The target is a Cro/C1-type HTH DNA-binding domain-containing protein from Treponema.

Target sequence: MNLSAYIKQQGISVYSLSKKSAVPYTTLCSICNGTADVMECRVNTLVKIADSLGVNLLDLINSSLALPQKYNFINDEIRIEFTDLPKALKNTIKELEEYDRNNDTMFYECADMLYMMADRFLKDGAIDSETRDKLIMKYPIA

Starting nanobody, numbered sequentially along the chain: QVQLQESGGGLVQPGGSLRLSCAASGTIISRSIMGWYRQAPGKERELVASILPSGNTYYAESVEGRFTISRDNVKNTLYLQMNSLKPEDTAMYYCRDARYNSWGQGTQVTVSS

Predicted complex (target, then binder):
Amino acid sequence: MNLSAYIKQQGISVYSLSKKSAVPYTTLCSICNGTADVMECRVNTLVKIADSLGVNLLDLINSSLALPQKYNFINDEIRIEFTDLPKALKNTIKELEEYDRNNDTMFYECADMLYMMADRFLKDGAIDSETRDKLIMKYPIA
Amino acid sequence: QVQLQESGGGLVQPGGSLRLSCAASGTIISRSIMGWYRQAPGKERELVASILPSGNTYYAESVEGRFTISRDNVKNTLYLQMNSLKPEDTAMYYCRDARYNSWGQGTQVTVSS
Repeated sequence: MNLSAYIKQQGISVYSLSKKSAVPYTTLCSICNGTADVMECRVNTLVKIADSLGVNLLDLINSSLALPQKYNFINDEIRIEFTDLPKALKNTIKELEEYDRNNDTMFYECADMLYMMADRFLKDGAIDSETRDKLIMKYPIA
Repeated sequence: QVQLQESGGGLVQPGGSLRLSCAASGTIISRSIMGWYRQAPGKERELVASILPSGNTYYAESVEGRFTISRDNVKNTLYLQMNSLKPEDTAMYYCRDARYNSWGQGTQVTVSS
């Protein structure tokens, strides 16, 4: 994907990227709206953008950016405080992450187990309903 | 070919105990989500217990505290220790390997006075 699509999917504003990269706001706007060709930018400008996003420079130049970590099943836009979770949920999430990295469809079976465990912990008061809902959204069963 | 062979079922009095075994071949049970399911006549098959590769376990509420799932990775065998058995535990018990969606033939457990 190009820079514009990448930052939109990452929830990064052009303004925040400008501040972090020290690239002028107008320069970034021109790249994102297509009035400036990324291939005609100074290399130093492209390096600043790539470094601030933590992406490969060639992927930026070729409009072949991918999300910082490719998730096969996990909805990475859902944020959860991992340190506050019961140990059984943490361990199950580690397994889900392994299945996701390996593109292993066992992810769906493991996510169903996570859902059943989370419902039990919600009933017991170990997690709240917001956390339970986020777990289901982040680790979908299909 | 995954093959799952259950054993250890039988007739037992209420309050008794049984240990079910599921000998597996063609799969490595420590790398799959393994489960015990049961089906009583006229009822749907239900999950009783599962064990994940990590060793995490899950139990149906109706059996929690009474049943224990475990595995022996050297023998490639899944176990279900059933204690404090009740008439409502009467069912055909099936072993499942979730990775291959493979089922055993089942072993009958009958709890009757």

All structures and binding effects here are computed predictions, not measurements.

## L52A

Binder L52, in CDR2, packs against target E95 and M113. Would swapping in L52A be an upgrade for binding?

No, it is a large predicted downgrade, and the starting design stays. No reliable bound structure emerges, perhaps because alanine is too short to cover the surface that leucine does.

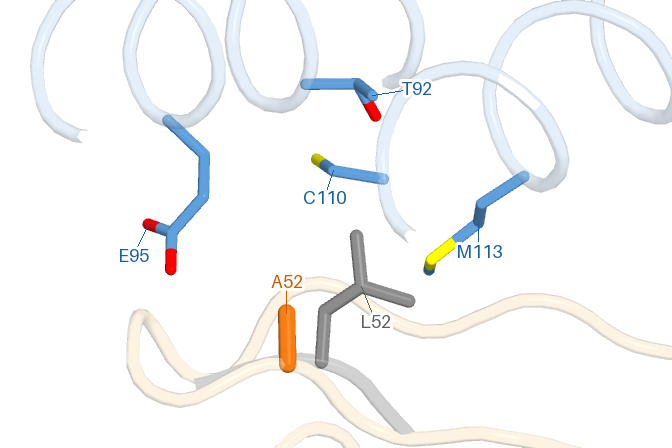
L52A is shown with target T92, E95, C110 and M113, with the old side chain gray, the new one orange and the target's residues blue. These views use one predicted model apiece and draw its polar contacts as dashes; the discussion ignores those that don't recur across predictions.

## L52R and R99D

Binder L52 rests on target E95 and M113, while R99 in CDR3 forms a salt bridge with target D104 and touches M106. Do L52R and R99D make the association less stable?

Yes, it is predicted to be far less stable, and both are dropped. The binder's placement becomes uncertain. Charge on a nonpolar patch, or aspartate facing the acidic D104, could be responsible.

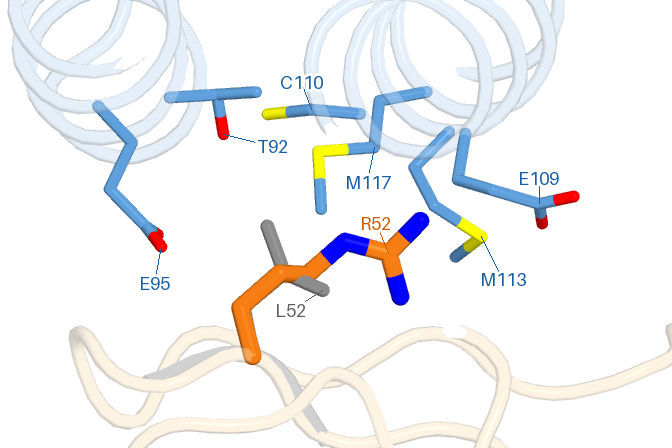
L52R is laid onto the earlier pose, near target E95, E109, C110 and M113.

## Y59A

The backbone of binder Y59, in CDR2, hydrogen bonds to target R120. What is the net effect of Y59A on binding?

Essentially none is predicted, so tyrosine stays. Alanine makes the same backbone bond, which suggests that the ring contributes little.

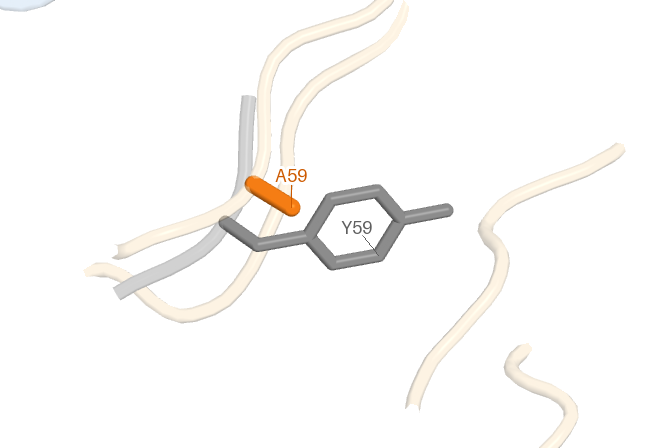
Y59A is shown with no target residue close enough to draw.

## S32K

Binder S32, in CDR1, only grazes target M106. Suppose someone swaps in S32K: is that an upgrade?

No, predicted binding falls sharply, and the change is discarded. There is no dependable bound arrangement. A positive charge may be unwelcome here, though serine's faint contact explains little.

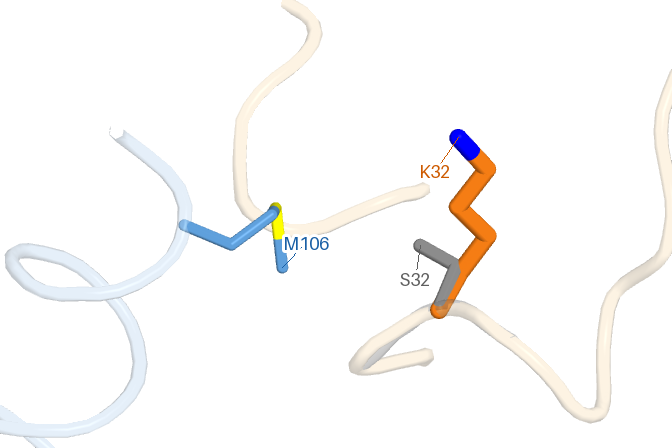
S32K is overlaid on the earlier pose beside target M106.

## L52G and Y59R

Binder L52 lies against target E95 and M113, and the Y59 backbone bonds to target R120. Do L52G and Y59R destabilize the complex?

Yes, the modelled complex is less stable, and neither is kept. R59 retains the backbone bond, but G52 hardly reaches its partners, and binder S50 and P53 lose their packing. The missing leucine is the likely cause, although the contacts do not explain why this pair suffers less than L52A.

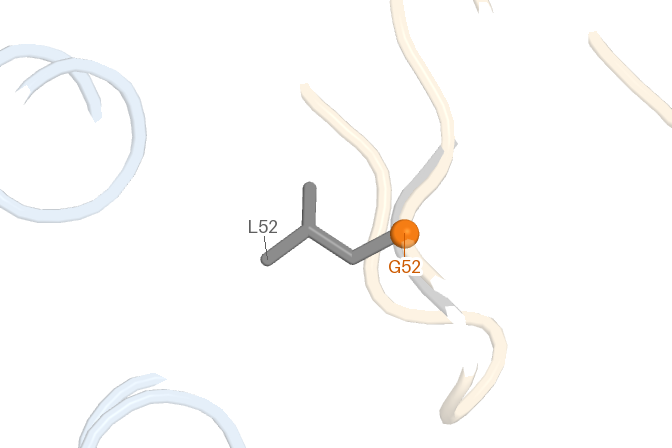
L52G is shown with the old binder laid onto the new pose and no target residue near enough to draw.

## N56G and Y58F

In CDR2, binder N56 hydrogen bonds to target T92 and the A88 backbone, while Y58 packs against target M113 and M116. What is the net effect of N56G with Y58F?

A net gain in binding is predicted, making this the best design so far. G56 gives up both bonds and just brushes M113, while F58 keeps the old contacts and adds target M117 and R120. The less polar ring may suit these methionines, or glycine may let the loop settle, but neither change is tested alone.

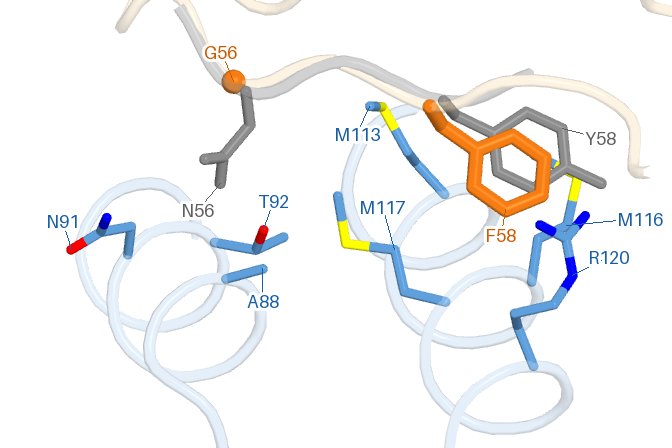
N56G and Y58F appear with target A88, T92, M113, M116, M117 and R120.

## I33S and L52R

Binder I33, in CDR1, sits against target M106, E109 and C110, and L52 against target E95 and M113. Would I33S with L52R be an upgrade?

No, it is a steep predicted downgrade from the best design so far, and both are rejected. The binder cannot be placed confidently, plausibly because two hydrophobic contact residues become polar.

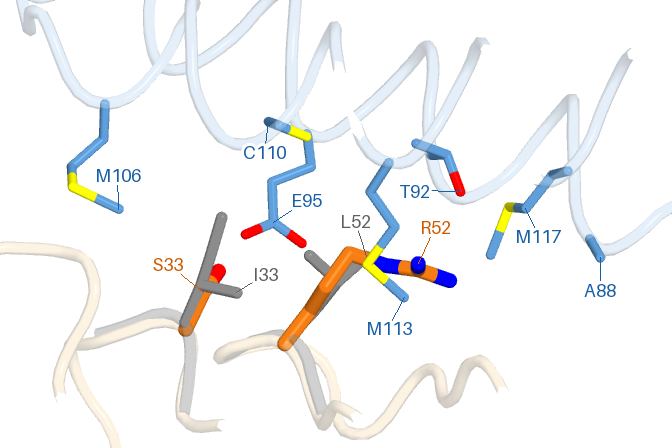
I33S and L52R are laid onto the earlier pose, near target E95, M106, C110 and M113.

## I33S

Does I33S alone, replacing the isoleucine that meets target M106, E109 and C110, make the association less stable?

Yes, computed stability drops greatly, so isoleucine stays. Even with binder L52 intact, no convincing complex forms. Serine is probably too small and polar for this patch.

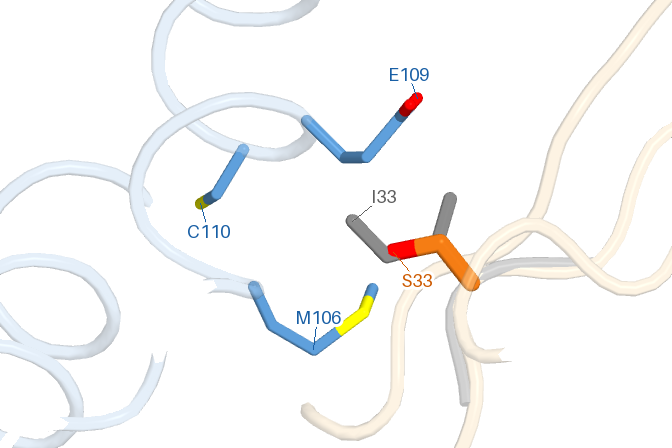
I33S is overlaid on the earlier pose with target M106, E109 and C110.

## S32Q

Binder S32 makes only glancing contact with target M106. What does S32Q do to binding overall?

It brings a predicted gain and joins N56G and Y58F in the best design so far. Q32 has no consistent target partner, and binder I33 loses its contact with M106, so the contacts do not explain the gain.

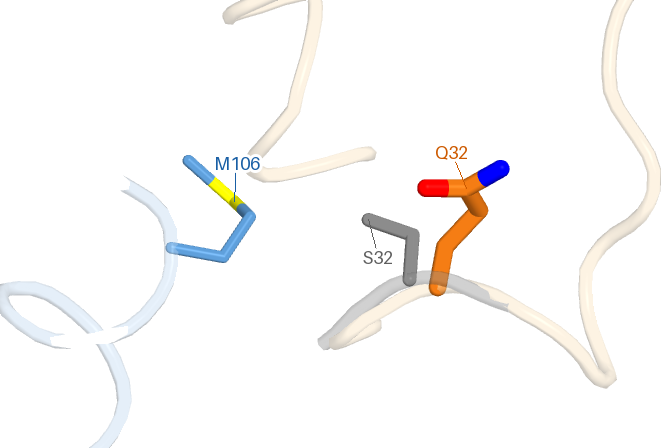
S32Q is shown beside target M106.

## L52F

Binder L52 now touches target E95, C110 and M113. Suppose someone swaps in L52F: would binding improve?

No, it is expected to be much weaker, and leucine stays. F52 meets the same residues and binder I33 regains target M106, but binder P53 loses E95 and binder F58 loses M113. The bulky ring may push its neighbors out of place.

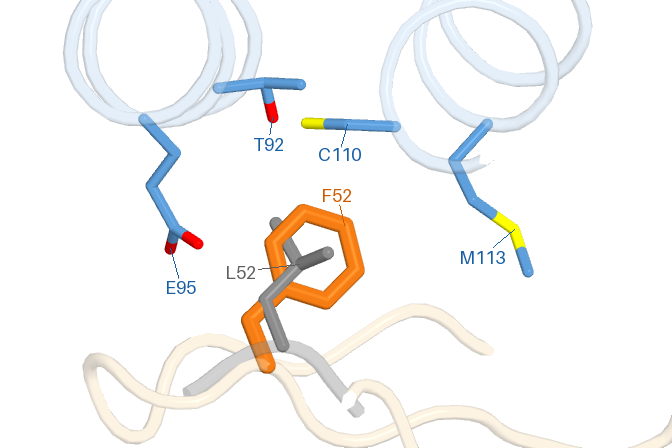
L52F appears among target T92, E95, C110 and M113.

## I33L

Binder I33 now rests on target E109 and C110. Does I33L loosen the association?

Yes, the prediction is a far less stable complex, and the change is dropped. L33 touches target M106 and E109 but misses C110. Since the two side chains are the same size, their branching probably matters.

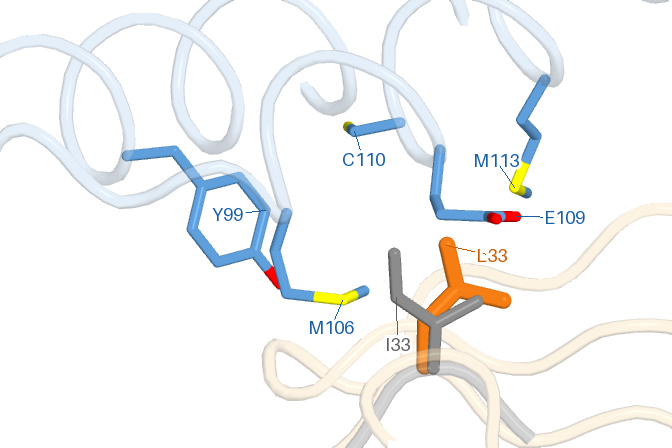
I33L is shown with target Y99, M106, E109, C110 and M113.

## G56R

Binder G56 just skims target M113. What is the net effect of G56R?

A large loss of binding is predicted, so glycine remains. No trustworthy pose is found, and the loop may lack room for a long, charged side chain.

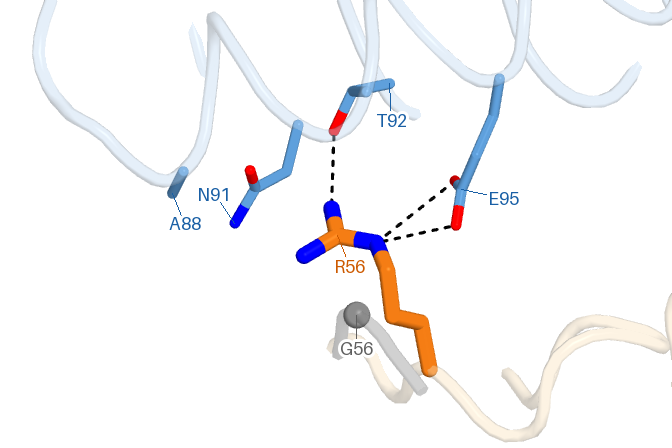
G56R is shown near target A88, N91, T92 and E95.

## I33M

With binder I33 packed against target E109 and C110, would I33M be an upgrade?

No, it is a predicted downgrade and is not kept. M33 reaches target M106, E109 and M113 but, like leucine, misses C110. Its flexibility may soften the penalty without reproducing isoleucine's fit.

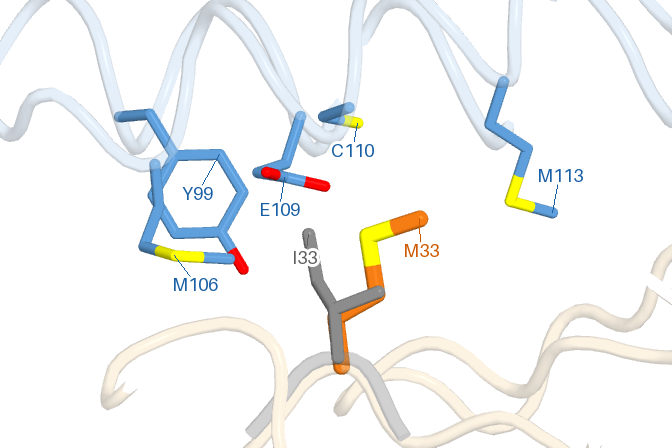
I33M appears with target Y99, M106, E109, C110 and M113.

## L52V and T57R

In CDR2, binder L52 contacts target E95, C110 and M113, while T57 grazes target M113 and M117. Do L52V and T57R make the association less stable?

Yes, it is modelled as much less stable, and both are discarded. V52 loses C110, and R57 remains peripheral. Binder F58 loses target R120, though binder S54 gains a hydrogen bond to the backbone of target N91. Valine's shorter reach is a plausible cause, but T57R may contribute.

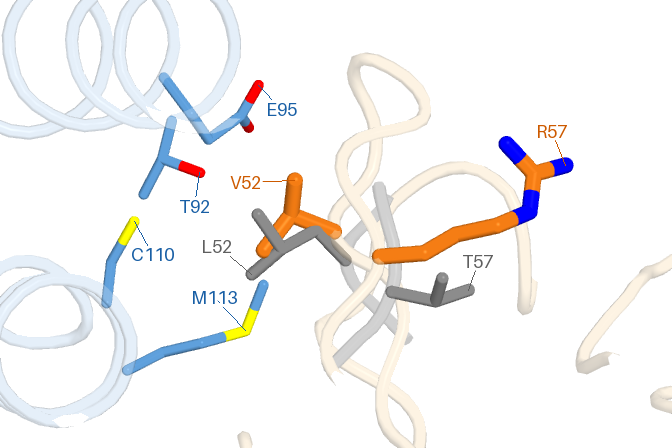
L52V and T57R are shown with target T92, E95, C110 and M113.

## S54R and Y59Q

Binder S54, in CDR2, hydrogen bonds to target E95 through both backbone and side chain, and the Y59 backbone bonds to target R120. What is the net effect of S54R with Y59Q?

The prediction is a net loss, so neither carries forward. R54 keeps the backbone bond, lies against E95 and forms salt bridges with target E95 and E98, while binder L52 gains target T92. Q59 makes no lasting contact. The new salt bridges may not repay the lost hydrogen bonds.

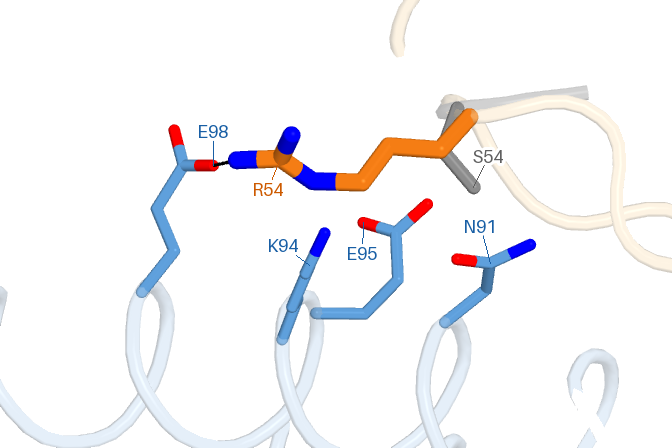
S54R is shown near target N91, K94, E95 and E98.

## L52F and P53M

Binder L52 meets target E95, C110 and M113, and its CDR2 neighbor P53 leans on E95. Would swapping in L52F and P53M be an upgrade?

No, it is a predicted downgrade, and both are dropped. F52 adds target T92 and M117, while M53 touches target Y99 and bonds to E95 through its backbone. Binder I33 and L47 gain target M106 and M113, respectively. The loss is milder than with L52F alone, so P53M may partly offset an ill-fitting ring.

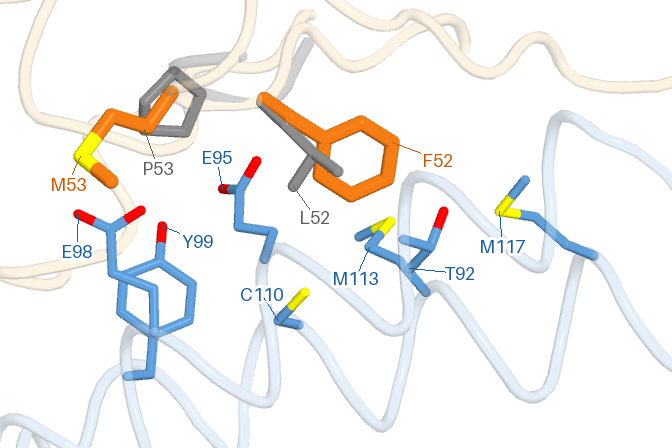
L52F and P53M appear with target T92, E95, Y99, C110, M113 and M117.

## P53A

Binder P53 rests against target E95. Does P53A make the association less stable?

No, it is predicted to become more stable, and the change is kept. The A53 backbone hydrogen bonds to E95, and binder L52 gains target T92. Unlike proline, alanine has a backbone NH to offer the carboxylate, which probably explains the gain.

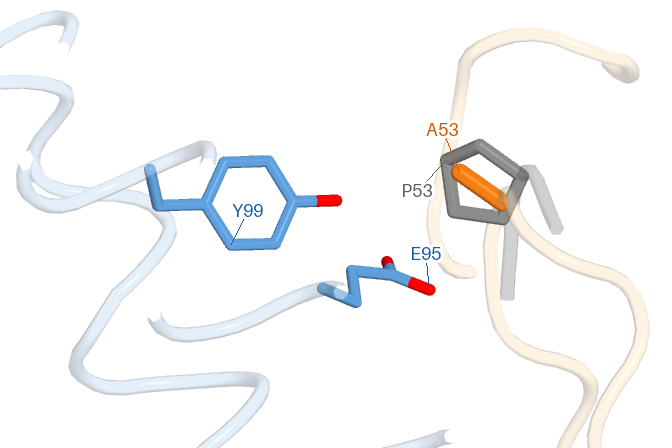
P53A is shown with target E95 and Y99.

## The final design

The best design overall carries S32Q, P53A, N56G and Y58F, and is predicted to bind far better than the starting nanobody.

Final sequence: QVQLQESGGGLVQPGGSLRLSCAASGTIISRQIMGWYRQAPGKERELVASILASGGTFYAESVEGRFTISRDNVKNTLYLQMNSLKPEDTAMYYCRDARYNSWGQGTQVTVSS

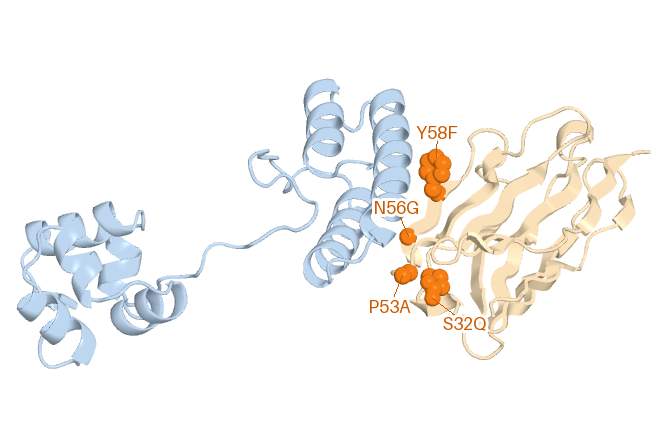
The final complex has the target in pale blue, the binder in pale orange and the changed side chains as orange spheres.

## What does this target want from a binder?

The predictions favor closely fitted hydrophobic side chains against the target's helical patch of M106, C110, M113, M116 and M117. Binder I33 and L52 are central, supported by F58, L47 and S50. Every design replacing I33 or L52 fares worse, even when it adds contacts.

Around that patch, the favored design offers target E95 hydrogen bonds from the backbone at binder positions 53 and 54 and from the S54 hydroxyl. Binder E64, R96 and R99 form salt bridges with target R120, E109 and D104, respectively, though none is tested alone. Position 59 meets R120 through its backbone and tolerates alanine.

The predictions also favor glutamine at binder position 32, alanine over proline at 53, and glycine at 56 together with phenylalanine at 58. They argue against lysine at 32, arginine at 56, and altering the size, branching or polarity of the side chains at 33 and 52.